# Fitting a nanobody to a DUF4440 domain-containing protein

This site on a DUF4440 domain-containing protein from Pseudomonadota mixed aromatic rings and methionines with acidic side chains and exposed backbone. The chemical problem for a nanobody was to cover the hydrophobic surface without leaving polar groups buried and unpaired.

Target sequence: MTTQKDIMELERRFWQAMVDMDVDTAISLLDRDSVSVSGGGIHAFTPDEYKAMALAGDGRITAFEFSDERVIFPTPDVAVASYRADQSFTVGGERHDMVVYDTTTWVRKNGAWVASAHTETPRQPAS

Starting nanobody: EVQVVESGGGLVQPGGSLRLSCAASGFPSTPFIYILGWYRQAPGNQHERVAIIYDDGTTKYPDSVKGRFTISRDNAKNTGYLQMNSLKSEDTAVYYCATIDTTMRFILNSYWGQGTQVTVSS

All structures and binding outcomes here were computed, not measured. Numbering ran sequentially along each chain, without an antibody scheme.

## p.Ser110Gln

The binder's CDR3 Ser110 hydrogen-bonded to target Asp58 through both backbone and side chain. Predicted affinity after the substitution stood far above that of the starting nanobody, and this became the working design.

Glutamine kept the backbone bond and reached target Val91. The added packing probably outweighed the lost hydroxyl bond.

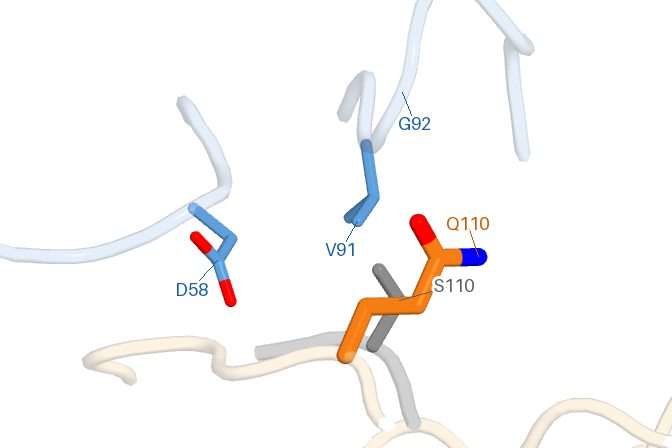
The p.Ser110Gln substitution, with the old side chain gray, the new one orange, and target Asp58, Val91 and Gly92 blue. Here and below, any dashes link polar atoms that lie close in one sampled model; a bond that most other predictions lack is treated as absent in the text.

## p.Tyr34Arg + p.Tyr54Arg + p.Leu108Ser

Binder Tyr34 (CDR1) and Tyr54 (CDR2) touched target Met98, and the latter also packed against and hydrogen-bonded to target His96. CDR3 Leu108 covered target Gly59, Phe89 and Val91. The combination seemed highly unfavorable to predicted binding and was dropped.

No reliable pose emerged, so contacts could not explain the result.

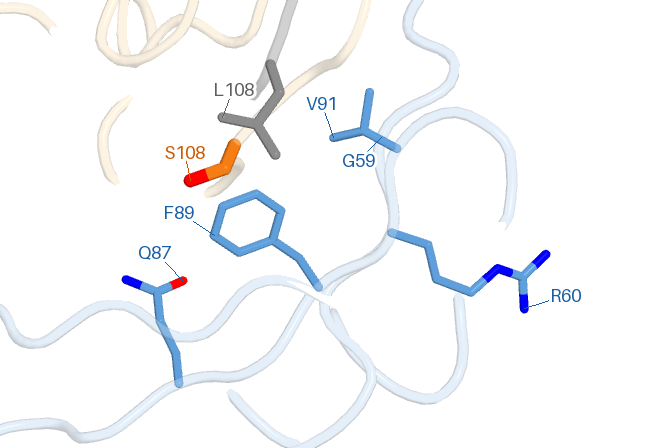
The p.Leu108Ser substitution with target Gly59, Phe89 and Val91.

## p.Phe106Ser

CDR3 Phe106 rested against target Met18 and Ile61. The modelled interface came out far worse than that of the working design, so phenylalanine stayed.

Serine retained only target Met18, and binder framework Tyr39 lost target Glu94. A small polar side chain probably left this hydrophobic pocket underfilled.

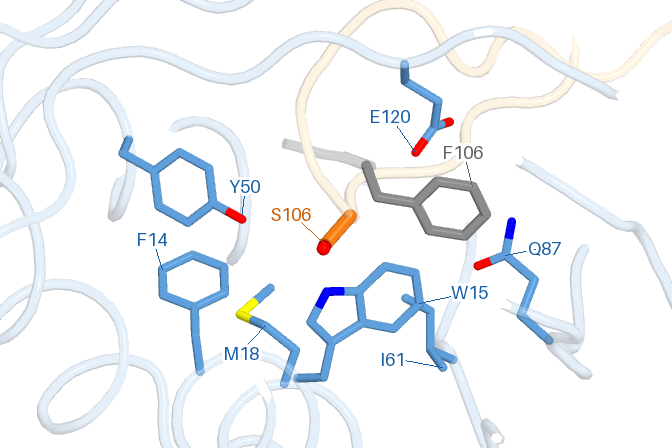
The p.Phe106Ser substitution with target Phe14, Trp15, Met18 and Ile61.

## p.Tyr54Lys

Binder Tyr54 hydrogen-bonded to target His96 and lay against His96 and Met98. Predicted affinity with lysine stood far below that of the working design, which was retained.

Lysine bonded to the backbone of target Asp97 instead, apparently a poor exchange for the hold on the histidine.

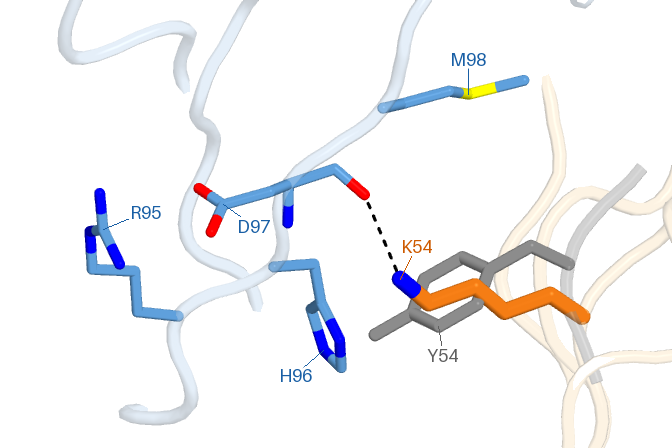
The p.Tyr54Lys substitution with target His96, Asp97 and Met98.

## p.Phe32Gly + p.Ile107Tyr + p.Asn109Tyr

CDR1 Phe32 touched target Gly39 and Gly40. In CDR3, Ile107 met target Tyr50, Met53 and Ala54, while Asn109 grazed target Asp58 and its neighbors. Together the substitutions appeared strongly unfavorable to computed binding and were discarded.

Binder Gly32 barely reached the target, Tyr107 shifted toward target Ala56 and Gly57, and Tyr109 leaned on target Asp58. Binder Arg105 lost its salt bridge to target Glu11. Added bulk may have displaced CDR3, although no substitution was isolated.

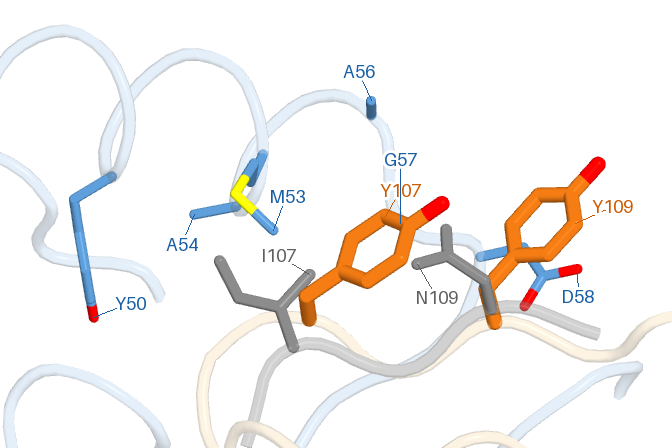
The p.Ile107Tyr + p.Asn109Tyr substitutions with target Tyr50, Met53 and Asp58.

## p.Tyr34Phe + p.Tyr54Glu + p.Asp55Tyr

Binder Tyr34 touched target Met98, Tyr54 engaged target His96 and Met98, and CDR2 Asp55 met target Pro122. The predicted interface was about equal to that of the working design, which stayed unchanged.

Binder Phe34 made no steady contact, but Glu54 preserved the hydrogen bond to target His96. Binder Tyr55 covered target Met98 and Pro122 and bonded to the target's Val99 backbone. Either feature could have offset the missing ring at position 54.

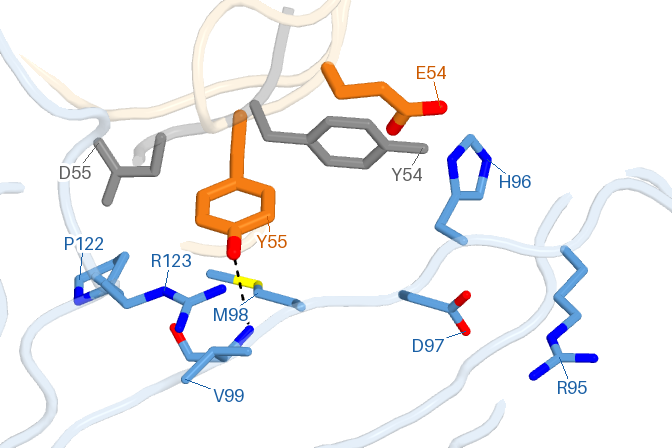
The p.Tyr54Glu + p.Asp55Tyr substitutions with target His96, Met98, Val99 and Pro122.

## p.Thr30Gly + p.Phe32Tyr + p.Leu108Ile

In CDR1, Thr30 skimmed target Gly39 to Gly41, and Phe32 touched target Gly39 and Gly40. Binder Leu108 paired backbones with target Asp58 and covered Gly59, Phe89 and Val91. Predicted affinity stood above that of the working design, and all three substitutions were carried forward.

Neither new CDR1 residue held a steady contact. Binder Ile108 kept leucine's partners, adding a backbone bond to target Gly59 and packing against Arg60. Its β-branched side chain may have favored an extended backbone suited to pairing, but the gain belonged to the set.

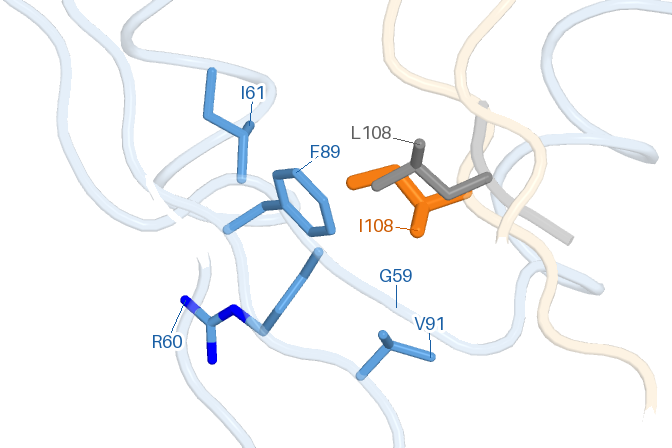
The p.Leu108Ile substitution with target Gly59, Arg60, Phe89 and Val91.

## p.Met104Leu

CDR3 Met104 sat against target His43, Phe45 and Met53. Leucine seemed inconsequential for predicted binding and was not adopted.

It touched the same three residues, suggesting that a similarly sized hydrophobic side chain sufficed. Binder Arg105 lost its backbone bond to target Ser36 without evident cost.

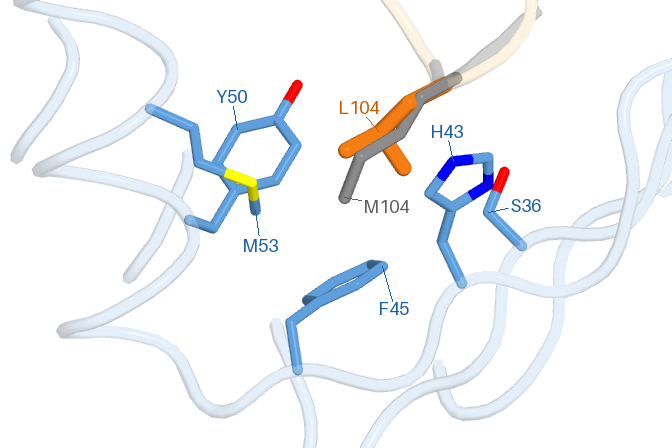
The p.Met104Leu substitution with target His43, Phe45 and Met53.

## p.Ile33Asn + p.Ile108Trp + p.Gln110Phe

CDR1 Ile33 had no steady partner. Binder Ile108 lay along target Asp58 to Arg60, Phe89 and Val91, and Gln110 met target Asp58 and Val91. The computed interface was far worse than that of the working design, and the set was dropped.

Binder Asn33 hydrogen-bonded to target Ser38, Gly39 and Gly40, Trp108 added target Ile61, and Phe110 reached target Gly92. However, binder Ile100 and Thr102 both lost target Phe89. The larger rings may have gained contacts at their neighbors' expense.

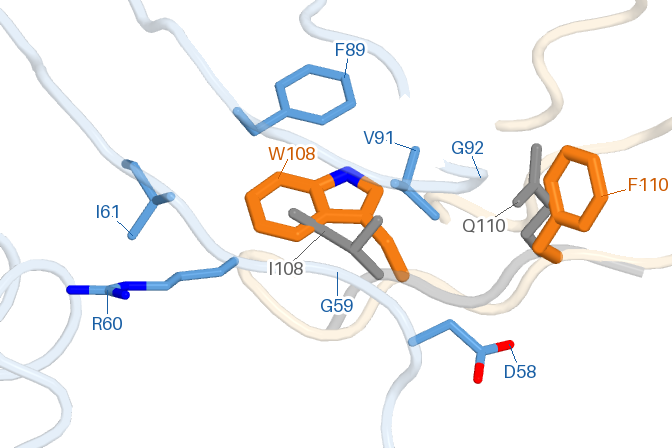
The p.Ile108Trp + p.Gln110Phe substitutions with target Asp58, Ile61, Phe89 and Val91.

## p.Pro31Ser

CDR1 Pro31 had no persistent target contact. Expected affinity with serine stood below that of the working design, so proline stayed.

Serine only brushed target Gly40, while binder Tyr54 lost its packing against target His96 and Thr102 lost target Phe89. Proline's rigidity may have helped position the loops.

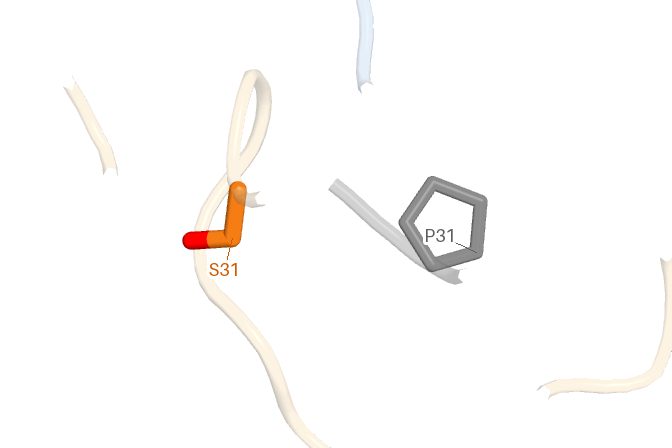
The p.Pro31Ser substitution, with the old binder laid onto the new pose and no target residue near enough to draw.

## p.Tyr54Thr

Binder Tyr54 now contacted target His96 alone, through packing and a hydrogen bond. Threonine appeared highly unfavorable to modelled binding and was rejected.

It made no lasting contact. Although it also carried a hydroxyl, it was probably too short to reach the histidine.

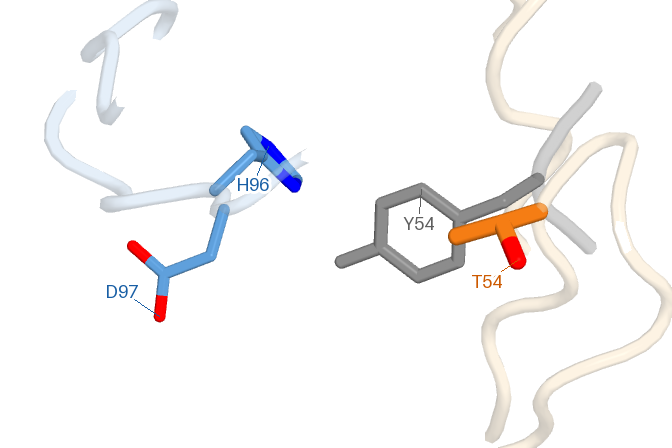
The p.Tyr54Thr substitution with target His96 and Asp97.

## p.Pro31Ser + p.Tyr54Lys + p.Met104Leu

Binder Pro31 lacked a steady partner, Tyr54 held target His96, and Met104 touched target His43, Phe45 and Met53. The predicted interface was far worse than that of the working design, which was kept.

Binder Ser31 grazed target Gly40, Leu104 added target Tyr50, and Lys54 again traded target His96 for the Asp97 backbone. The earlier single substitutions pointed to lysine as the main liability, with serine probably contributing.

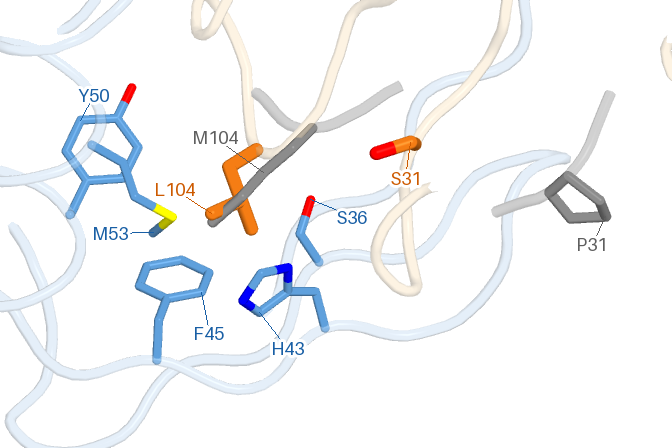
The p.Pro31Ser + p.Met104Leu substitutions with target His43, Phe45, Tyr50 and Met53.

## p.Gly30Ser

CDR1 Gly30 made no stable target contact. Predicted affinity after the substitution stood about level with that of the working design, and glycine remained.

Serine touched target Gly40, and binder Ser29 bonded to that residue's backbone. These peripheral contacts apparently added little.

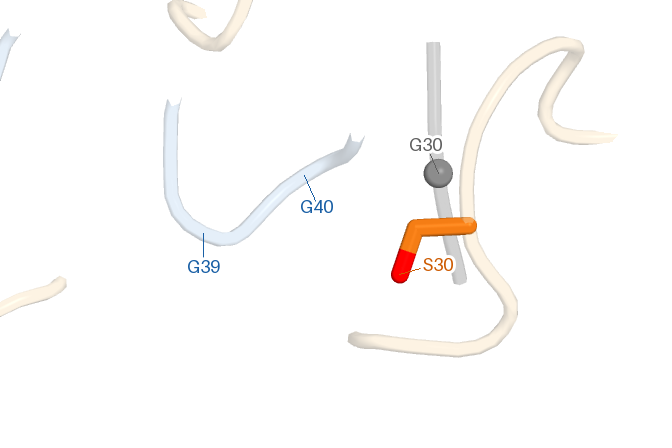
The p.Gly30Ser substitution with target Gly39 and Gly40.

## p.Arg105Ile + p.Ile107Met + p.Asn109His

CDR3 Arg105 formed a salt bridge with target Glu11 and lay against Phe14 and His118. Binder Ile107 touched target Tyr50, Met53 and Ala54, and Asn109 bonded to the target's Asp58 backbone. The set seemed strongly unfavorable to predicted binding and was discarded.

Binder Ile105 met target Trp15 and Met18, Met107 kept only target Met53, and His109 bonded to target Asp58. Binder Phe106 moved from target Phe14 and Trp15 toward Phe45, Tyr50 and Met53. Losing the salt bridge may have let the loop rearrange, though this was not tested alone.

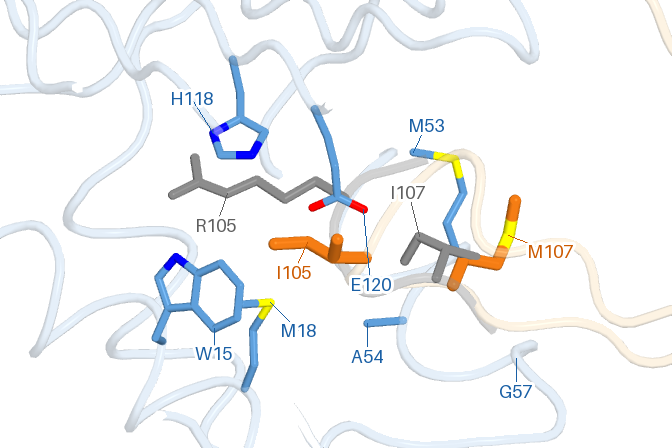
The p.Arg105Ile + p.Ile107Met substitutions with target Trp15, Met18, Met53 and His118.

## p.Ile35Met + p.Asp56Leu + p.Phe106Ser

CDR1 Ile35 touched target Phe89, and CDR2 Asp56 skimmed target Arg123 and Pro125. Binder Phe106 nestled among target Phe14, Trp15, Met18 and Ile61. The modelled interface was worse than that of the working design, and nothing was carried forward.

The pose shifted, with binder Met35 on target His96, Leu56 on target Gln124, and Ser106 on target Phe14 alone. Hydrogen bonds to target Glu94 and His96 disappeared. Removing the phenylalanine ring probably contributed, given its earlier effect alone.

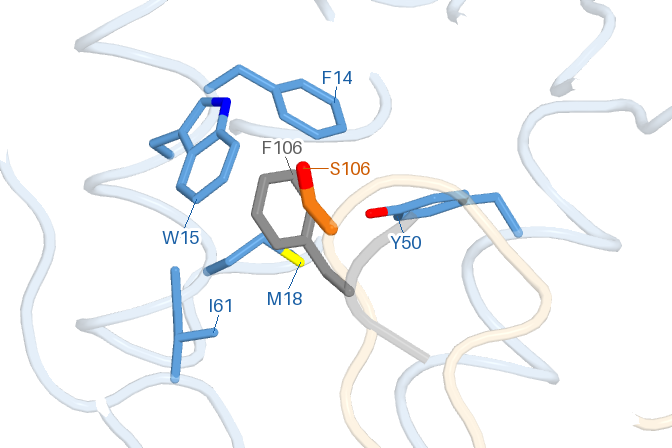
The p.Phe106Ser substitution with target Phe14, Trp15, Met18 and Ile61.

## p.Ile107Pro

Binder Ile107 lay against the target helix bearing Tyr50, Met53 and Ala54. Computed affinity with proline stood far below that of the working design, so isoleucine stayed.

Proline lost target Tyr50, and binder Thr103 and Arg105 lost backbone bonds to target Ser38 and Ser36, respectively. Its constrained backbone probably distorted CDR3.

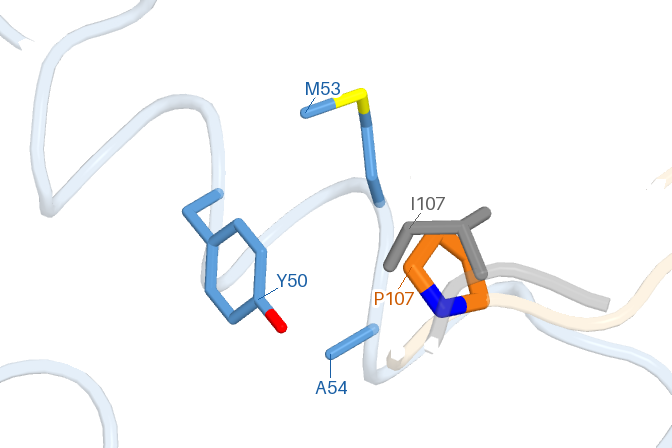
The p.Ile107Pro substitution with target Tyr50, Met53 and Ala54.

## p.Thr30Gly + p.Phe32Tyr + p.Leu108Ile + p.Ser110Gln

The best design overall carried these four substitutions. Its predicted binding was far better than the starting nanobody's, and its interface was modelled with confidence.

Final nanobody: EVQVVESGGGLVQPGGSLRLSCAASGFPSGPYIYILGWYRQAPGNQHERVAIIYDDGTTKYPDSVKGRFTISRDNAKNTGYLQMNSLKSEDTAVYYCATIDTTMRFIINQYWGQGTQVTVSS

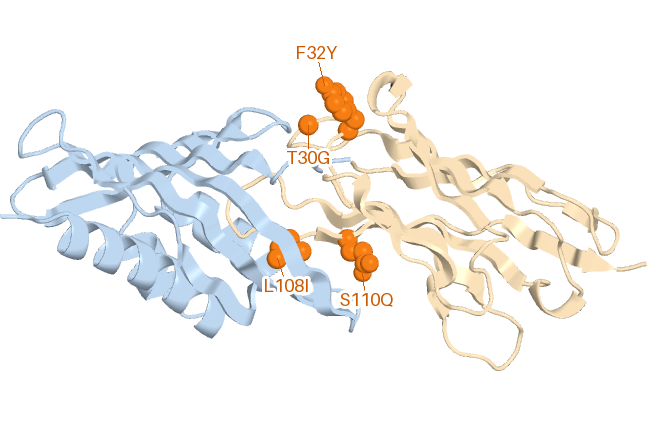
The whole final complex, with the target pale blue, the binder pale orange, and side chains that differ from the start as orange spheres.

## What the predictions favored

The binder's CDR3 carried most of the interface. The predictions favored methionine or leucine at 104, arginine at 105 facing target Glu11, a pocket-filling phenylalanine at 106, and isoleucine at 107. Isoleucine at 108, introduced only in combination, and glutamine at 110 joined backbone hydrogen bonds with packing around target Val91.

Elsewhere, binder position 54 appeared to need a side chain that could hydrogen-bond to target His96, as tyrosine did, and as glutamate did in one combination. Binder framework Tyr39 and Arg49 held target Glu94 but were never varied, and binder Pro31 seemed worth keeping despite lacking steady contact.

The predictions argued against lysine or threonine at 54, serine at 106, proline at 107, and combinations that removed Arg105 or crowded CDR3 with larger aromatic rings. Extra contacts were no guarantee of better predicted binding when established ones were lost.